Interviewer: The target is the ribosome-associated translation inhibitor RaiA from an Alphaproteobacteria bacterium: MKDYFNIKATGKNIELGSFFQKYNLKKLSSVFLKYSANPISANTVLEKRNVFFKVKLDILIDNNIKFETLGRSKIATLALDEAVENISKRLRRHYRKIKNHRLLNNRIDNVKKDLVRFHLNS

The starting binder is a nanobody, numbered sequentially along its chain: DVQLQESGGGSVQAGGSLTLSCTASGLDSRDTIMGWYRQAPGKERELIATILNGRFAQYKDSVQGRFIITRDNTGDNTKSTVTLQMNRLKPEDTAVYYCNTFSLRTLRDTWGQGTRVTVSS

Here is the predicted structure of the unmutated complex.
């Protein structure tokens, strides 16, 4: 069975509209696909506070890597956009760190290969 | 225009299972969310399950763990079939179930005609 990534969206003391739920699915799936992330869980909580909306995102990826971000706006989808942008920034930094380690390791491996090739061909 | 063909439904005893199917054509499956809503008598229509790209699914809490949505995009990405496996059905699941497509490009919904599901004690 292929495991679908389950994205949970809930409202705190409000009902989620179907548009917000579908927008949440679009925004989170786009981010996970962009960074080839493997989420274990993703949870979006929308709350109305007086005159603004608050969105909390909790993302658990690979081996207990957890990101929590917030967004606030008078418009619920814009609050989600802010929280998602903050997740994107954290994912970008995280995968840039991994990429840099791979590039260093590849450079070391290439030097070792060149040294072996030099000794064999000399 | 998007065309929807629904199938499945019917009556089942509590604890039983049913599978709903919906085939959509006239769409770009890569840019379309598909899913199911339901409407019980005297209640508002509610979104219960959605799926995007055949990979990302989202469920309402009341059905999480009991319902499974899957999606198969055929051929040239112009046709998509979504299924809803409904397990451990309860009398509270009695409703008319509507297949839905939502275009991410146009932000428009297309609705099926509805499929009645009755769960008896």

Designer: Every structure and outcome here is computed, with nothing measured in a lab.

Interviewer: What is your verdict on the binder's Gly54→Lys: a help, a hindrance, or neither?

Designer: Neither, really, in the prediction. This CDR2 glycine only grazes the target's Tyr4, and lysine does the same. The long, charged side chain finds no new partner, and the starting design remains the incumbent.

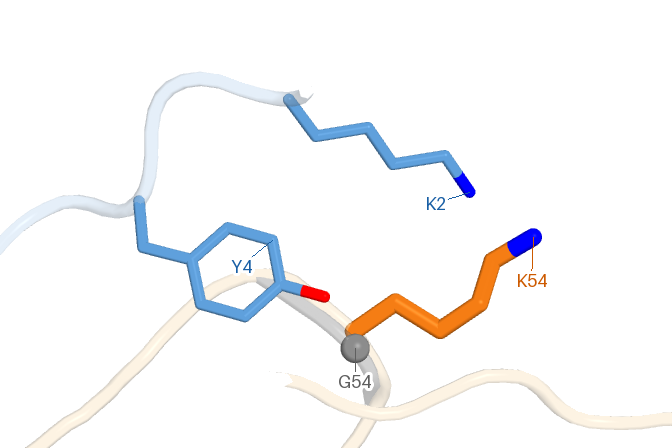
Gly54→Lys near the target's Lys2 and Tyr4, with the old residue gray, the new one orange and target residues blue. Dashes in these pictures mark polar contacts in a single prediction; the text counts only contacts that most of the models share.

Interviewer: Give me a call on Arg55→Tyr: keep, cut, or indifferent?

Designer: Indifferent; predicted binding is flat, so arginine stays. Both residues bond backbone to backbone with the target's Phe5. Packing moves from the target's Leu33 to Phe5, and the binder's Tyr37 loses its hydrogen bond to the target's Ser18, at no evident net cost.

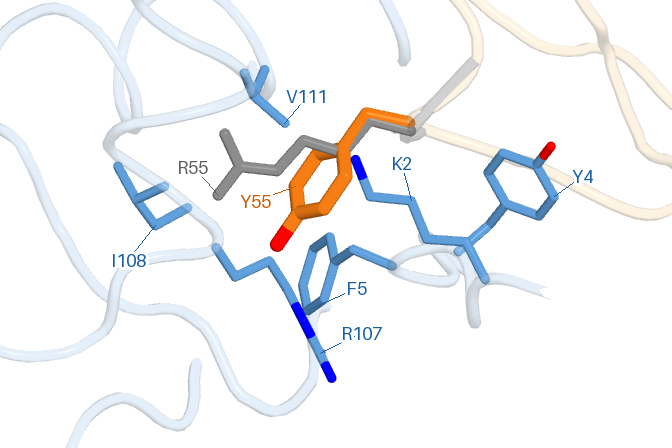
Arg55→Tyr near the target's Lys2, Tyr4 and Phe5, with the old binder overlaid on the new pose.

Interviewer: Choose one label for Asp109→Leu: beneficial, detrimental, or neutral.

Designer: Detrimental, and severely so in the model. Asp109, in CDR3, forms a salt bridge with the target's Lys22. Leucine has no charge to offer, which probably explains why the mutant cannot be placed reliably on the target. Aspartate stays.

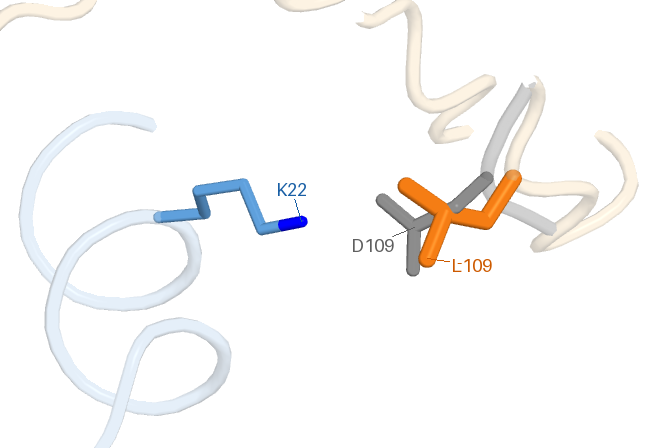
Asp109→Leu overlaid on the earlier pose, beside the target's Lys22.

Interviewer: Does Leu107→Tyr compromise recognition of the target?

Designer: No, predicted recognition improves, and this mutant becomes the incumbent. Leucine at this CDR3 position has no consistent partner. Tyrosine rests against the target's Phe19 and hydrogen-bonds to its Lys26, so an aromatic ring with a polar tip seems well matched to this helical surface.

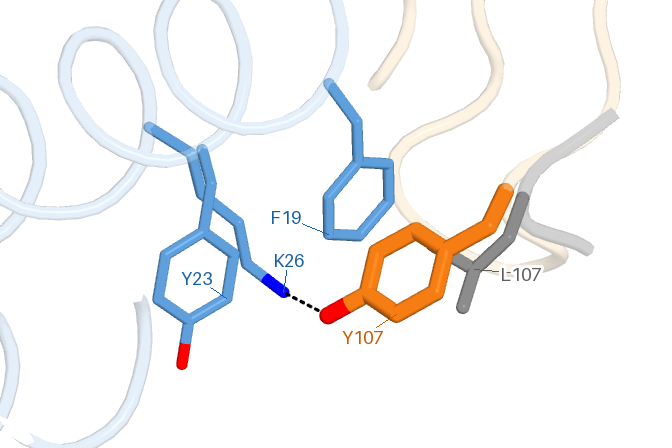
Leu107→Tyr with the target's Phe19, Tyr23 and Lys26.

Interviewer: Is Arg55→Gly a help, a hindrance, or neither?

Designer: A major hindrance to predicted binding, so it is dropped. The incumbent's Arg55 pairs with the backbone of the target's Phe5, whereas the mutant has no convincing bound arrangement. Glycine can make that same bond in principle, so the contacts don't explain the loss.

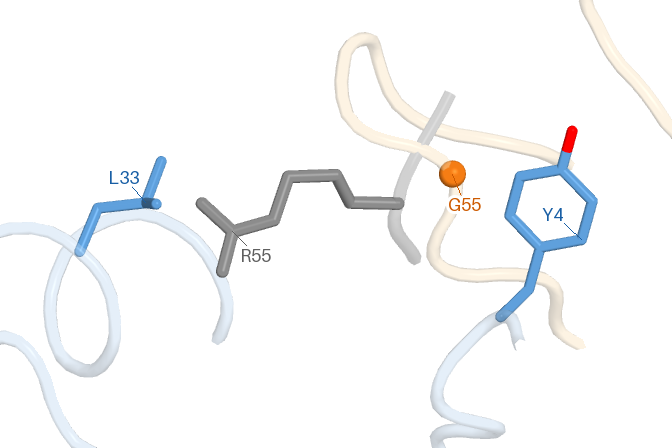
Arg55→Gly overlaid on the earlier pose, near the target's Tyr4 and Leu33.

Interviewer: Keep, cut, or indifferent for Phe56→Leu, Phe102→Leu and Asp109→Pro together?

Designer: Cut; modelled binding worsens sharply, with no dependable placement. In the incumbent, Phe56 of CDR2 nestles among the target's Phe5, Ile7, Ser29, Phe32 and Leu33, while Phe102 of CDR3 lies against its Phe19 and Lys22. Both rings disappear along with the Asp109 salt bridge, so no single replacement can take the blame.

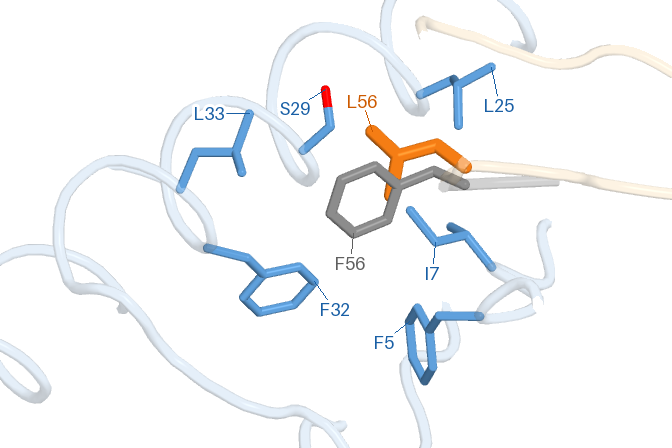
Phe56→Leu overlaid on the earlier pose, among the target's Phe5, Ile7, Phe32 and Leu33.

Interviewer: Which label fits Gln58→Leu: beneficial, detrimental, or neutral?

Designer: Detrimental, by prediction, so glutamine stays. From CDR2 it touches the target's Ile7 and hydrogen-bonds to its Asn24 and the backbone of its Gln21. Leucine merely leans on Gln21. Its branched, nonpolar side chain may fit too poorly to make up for what is lost.

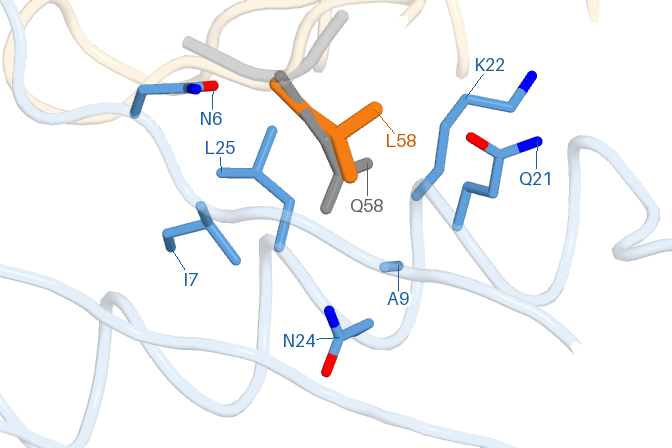
Gln58→Leu with the target's Ile7, Gln21, Asn24 and Leu25.

Interviewer: Does combining Leu52→Ala, Arg55→Gly and Gln58→Met compromise recognition?

Designer: Yes, computed recognition is badly compromised, and the incumbent stands. These CDR2 replacements shorten the side chain covering the target's Leu25, put glycine opposite its Phe5 and remove the amide that bonds to its Gln21 and Asn24. No trustworthy complex emerges. Arg55→Gly alone does similar damage to this incumbent, so the other two are hard to judge.

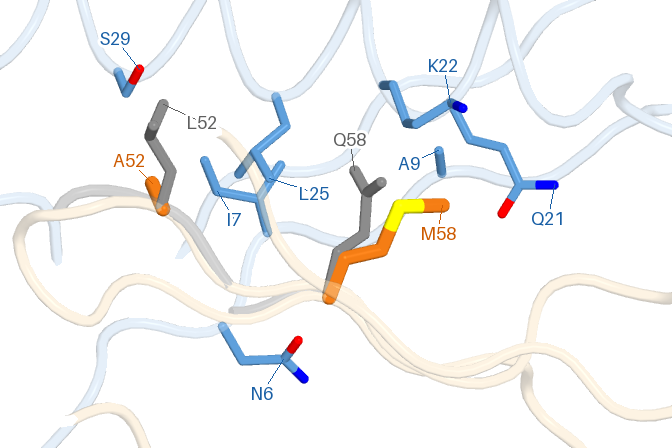
Gln58→Met and Leu52→Ala overlaid on the earlier pose, near the target's Ile7, Gln21 and Leu25.

Interviewer: Your verdict on Asn100→Glu: help, hindrance, or neither?

Designer: A hindrance in the model, and it is not kept. Asn100, in CDR3, hardly reaches the target's Lys22. Glutamate gains a salt bridge there, but the binder's Tyr107 loses its hydrogen bond to the target's Lys26. Since the binder's Asp109 already pairs with Lys22, another acid may add little while unsettling the loop.

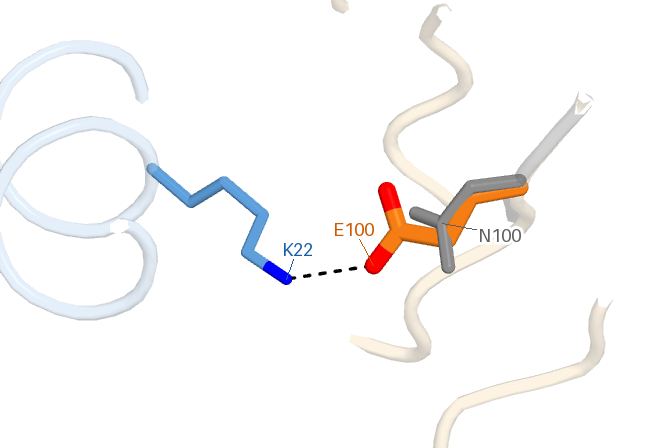
Asn100→Glu beside the target's Lys22.

Interviewer: What is your call on Leu104→Gln?

Designer: Cut; predicted binding worsens. Either side chain lies against the target's Lys26, but with glutamine the hydrogen bond from the binder's Tyr107 to that lysine disappears. A new one from the binder's Arg55 to the target's Asn38 doesn't compensate. Leucine may be better at steadying the lysine's hydrocarbon stem.

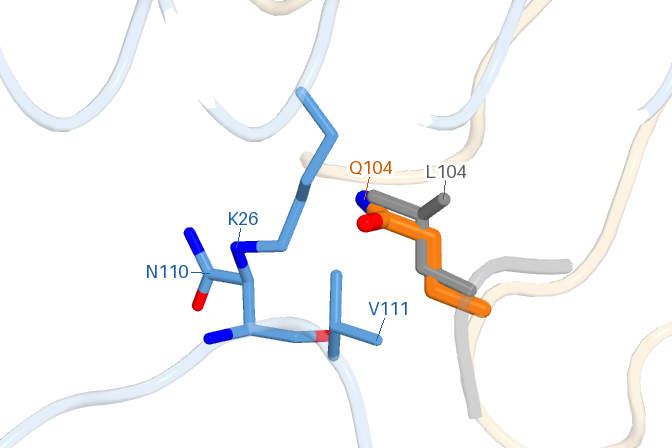
Leu104→Gln near the target's Lys26, Asn110 and Val111, with the old binder overlaid on the new pose.

Interviewer: Choose a label for Phe56→Leu on its own.

Designer: Strongly detrimental in the prediction, so phenylalanine stays. Its ring spans the largely hydrophobic patch between the target's Phe5 and Ile7 and the helix carrying Phe32 and Leu33. With leucine, the binder's position becomes uncertain. Hydrophobicity alone seems insufficient without the ring's size and flat shape.

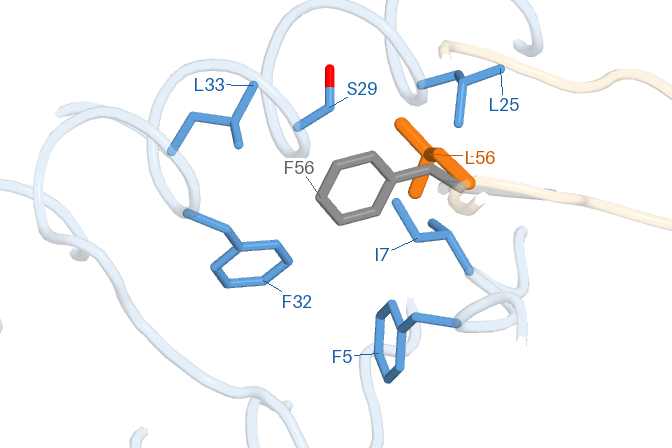
Phe56→Leu overlaid on the earlier pose, with the target's Phe5, Ile7, Ser29 and Phe32.

Interviewer: Does Ala57→Ile compromise recognition?

Designer: No, modelled recognition improves greatly, making this the incumbent. Alanine already forms backbone hydrogen bonds with the target's Phe5 and Ile7. Isoleucine preserves them and adds packing against its Tyr4. Beta-branched residues also favor an extended backbone, which may reinforce this strand-like pairing between CDR2 and the target.

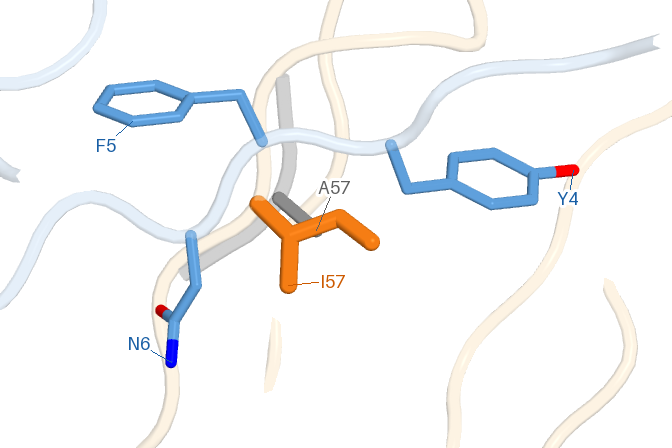
Ala57→Ile with the target's Tyr4, Phe5 and Asn6.

Interviewer: Is Leu52→Ala alone a help, a hindrance, or neither?

Designer: A hindrance to expected binding, so the incumbent holds. Alanine still touches the target's Leu25, but the binder's Ile33 loses contact with the target's Lys22. Fresh packing elsewhere on the target's Tyr4, Asn6 and Lys26 doesn't offset the change. In this setting, the smaller side chain may leave a looser fit.

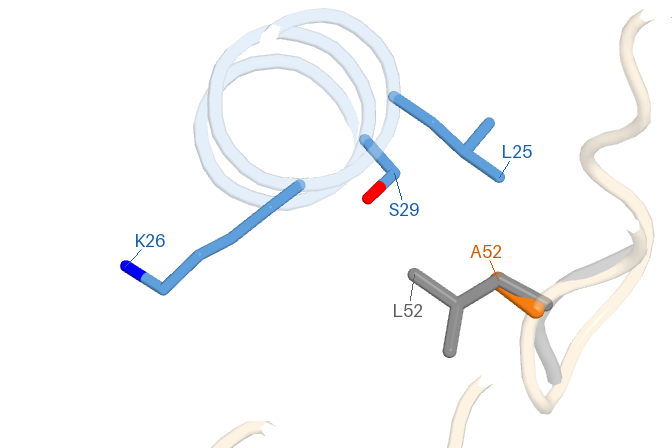
Leu52→Ala near the target's Leu25, Lys26 and Ser29.

Interviewer: Give me a call on Leu52→Ala, Arg55→Gly and Tyr59→Leu together.

Designer: Keep; predicted binding improves, and all three enter the incumbent. Ala52 still meets the target's Leu25, Gly55 retains the backbone bond to its Phe5, and Leu59 uses its backbone to hydrogen-bond to the target's Asn6, where tyrosine only packs. The binder's Ile33 shifts from the target's Lys22 to Lys26, its Leu104 adds a backbone bond to Lys26, and its Ile57 reaches Asn6. Meanwhile, the binder's Arg71 and Asp72 release the target's Lys2.

The first two replacements each hurt alone, so context evidently matters. Leu59 may compensate, or Ile57 may make glycine tolerable, but neither effect is isolated.

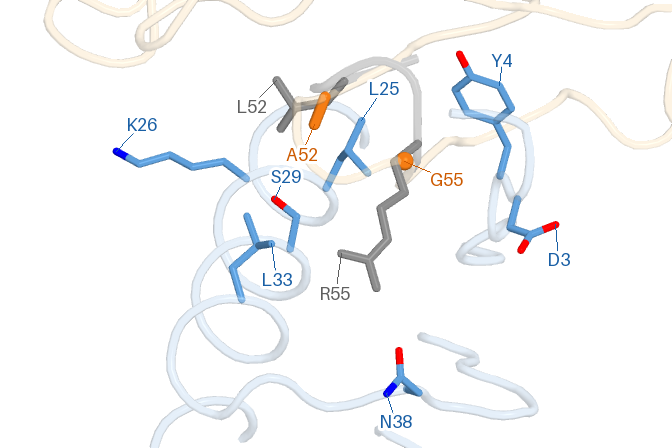
Arg55→Gly and Leu52→Ala with the target's Tyr4, Leu25, Ser29 and Leu33.

Interviewer: Is Asn100→Tyr beneficial, detrimental, or neutral?

Designer: Heavily detrimental, as computed, so asparagine stays. Tyrosine presses against the target's Lys22, which asparagine only brushes, and the binder's Thr50 gains contact with the target's Leu25. However, the binder's Leu104 and Tyr107 lose their hydrogen bonds to the target's Lys26. As with glutamate, a larger residue here may displace CDR3.

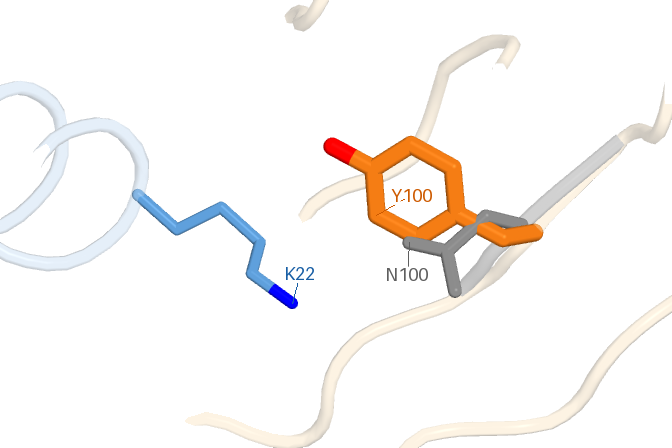
Asn100→Tyr beside the target's Lys22.

Interviewer: Does Gln58→Met compromise recognition?

Designer: No, predicted recognition is essentially unaffected, and glutamine remains. Methionine gives up the hydrogen bonds to the target's Gln21 and Asn24 and the packing on its Ile7 and Leu25. It rests on Gln21 instead, while the binder's Thr50 picks up Leu25. Those bonds therefore look dispensable here. A flexible chain may fit better than leucine, though the incumbents in those comparisons differ.

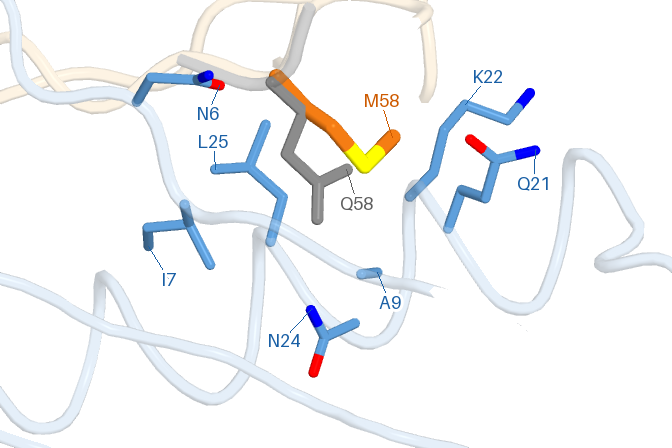
Gln58→Met with the target's Ile7, Gln21, Asn24 and Leu25.

Interviewer: What is your verdict on Asn53→Asp, Leu59→Arg and Leu104→Gly together?

Designer: A hindrance in the prediction, and none is kept. Position 53 stays at the fringe near the target's Leu33, and Arg59 retains the backbone bond to its Asn6. Gly104 loses both the packing and the hydrogen bond with the target's Lys26, although the binder's Asp31 gains a salt bridge there. The binder's Tyr37 and Gln58 also lose hydrogen bonds to the target's Lys22 and Asn24, respectively. Removing Leu104 is a plausible cause, but the effects cannot be separated.

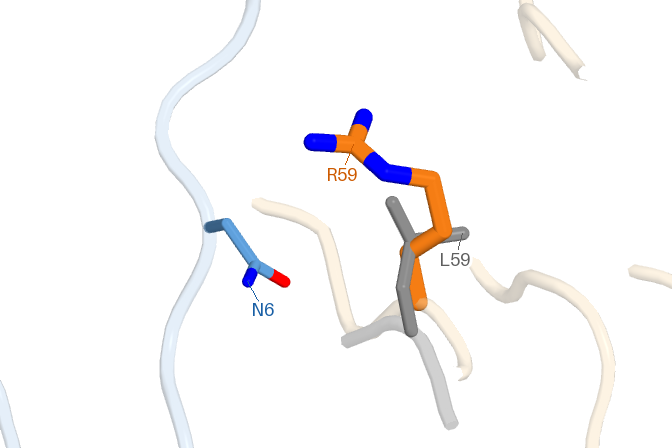
Leu59→Arg beside the target's Asn6.

Interviewer: Keep, cut, or indifferent for Gly55→Ala, Phe56→Glu and Phe102→Met?

Designer: Cut; expected binding falls steeply, and the model finds no credible docking. Alanine alters the residue paired with the target's Phe5, glutamate brings a charge to the hydrophobic patch around its Phe32, and methionine replaces the ring against its Phe19 and Lys22. Losing Phe56 could be enough, given the leucine result, but the others may contribute.

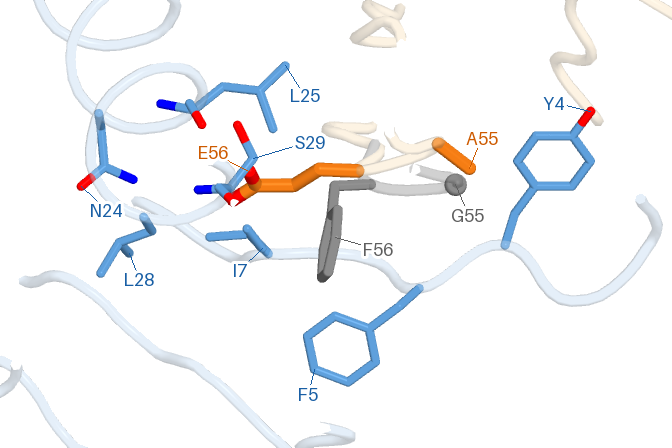
Phe56→Glu and Gly55→Ala overlaid on the earlier pose, near the target's Tyr4, Phe5, Ile7 and Ser29.

Interviewer: Which design comes out best overall?

Designer: The one carrying Leu52→Ala, Arg55→Gly, Ala57→Ile, Tyr59→Leu and Leu107→Tyr. Its interface is modelled with confidence, and it is predicted to bind far better than the start: DVQLQESGGGSVQAGGSLTLSCTASGLDSRDTIMGWYRQAPGKERELIATIANGGFIQLKDSVQGRFIITRDNTGDNTKSTVTLQMNRLKPEDTAVYYCNTFSLRTYRDTWGQGTRVTVSS

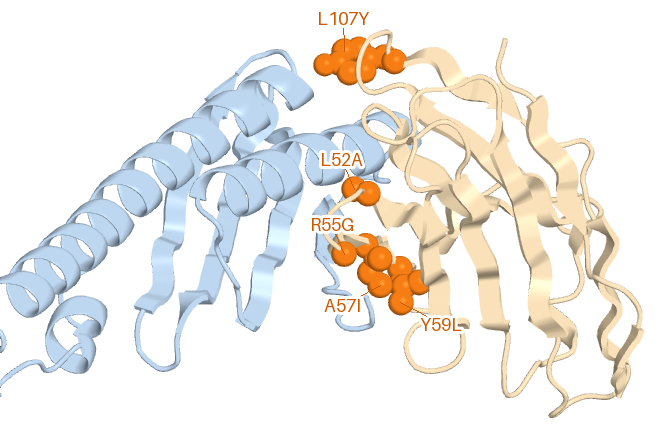
The whole final complex, with the target pale blue, the binder pale orange and side chains that differ from the start as orange spheres.

Interviewer: So what does this target want from a binder?

Designer: In CDR2, the predictions favor a backbone that pairs with the target's Phe5 to Ile7, with phenylalanine at binder position 56 filling the hydrophobic patch and isoleucine at 57 against the target's Tyr4. Binder position 58 accepts glutamine or methionine. Small residues at 52 and 55 are favored only in combination, alongside Ile57 and Leu59.

In CDR3, they favor an acid at 109 for the target's Lys22, leucine at 104 against its Lys26, and tyrosine at 107 spanning its Phe19, Tyr23 and Lys26. The binder's Phe102 also lies on this helix, though it is never replaced alone.

They argue against removing the binder's ring at 56 or its charge at 109, placing leucine at 58, or making 104 polar. They also favor leaving Asn100 small, since the larger residues there gain a contact with the target's Lys22 but cost hydrogen bonding to its Lys26.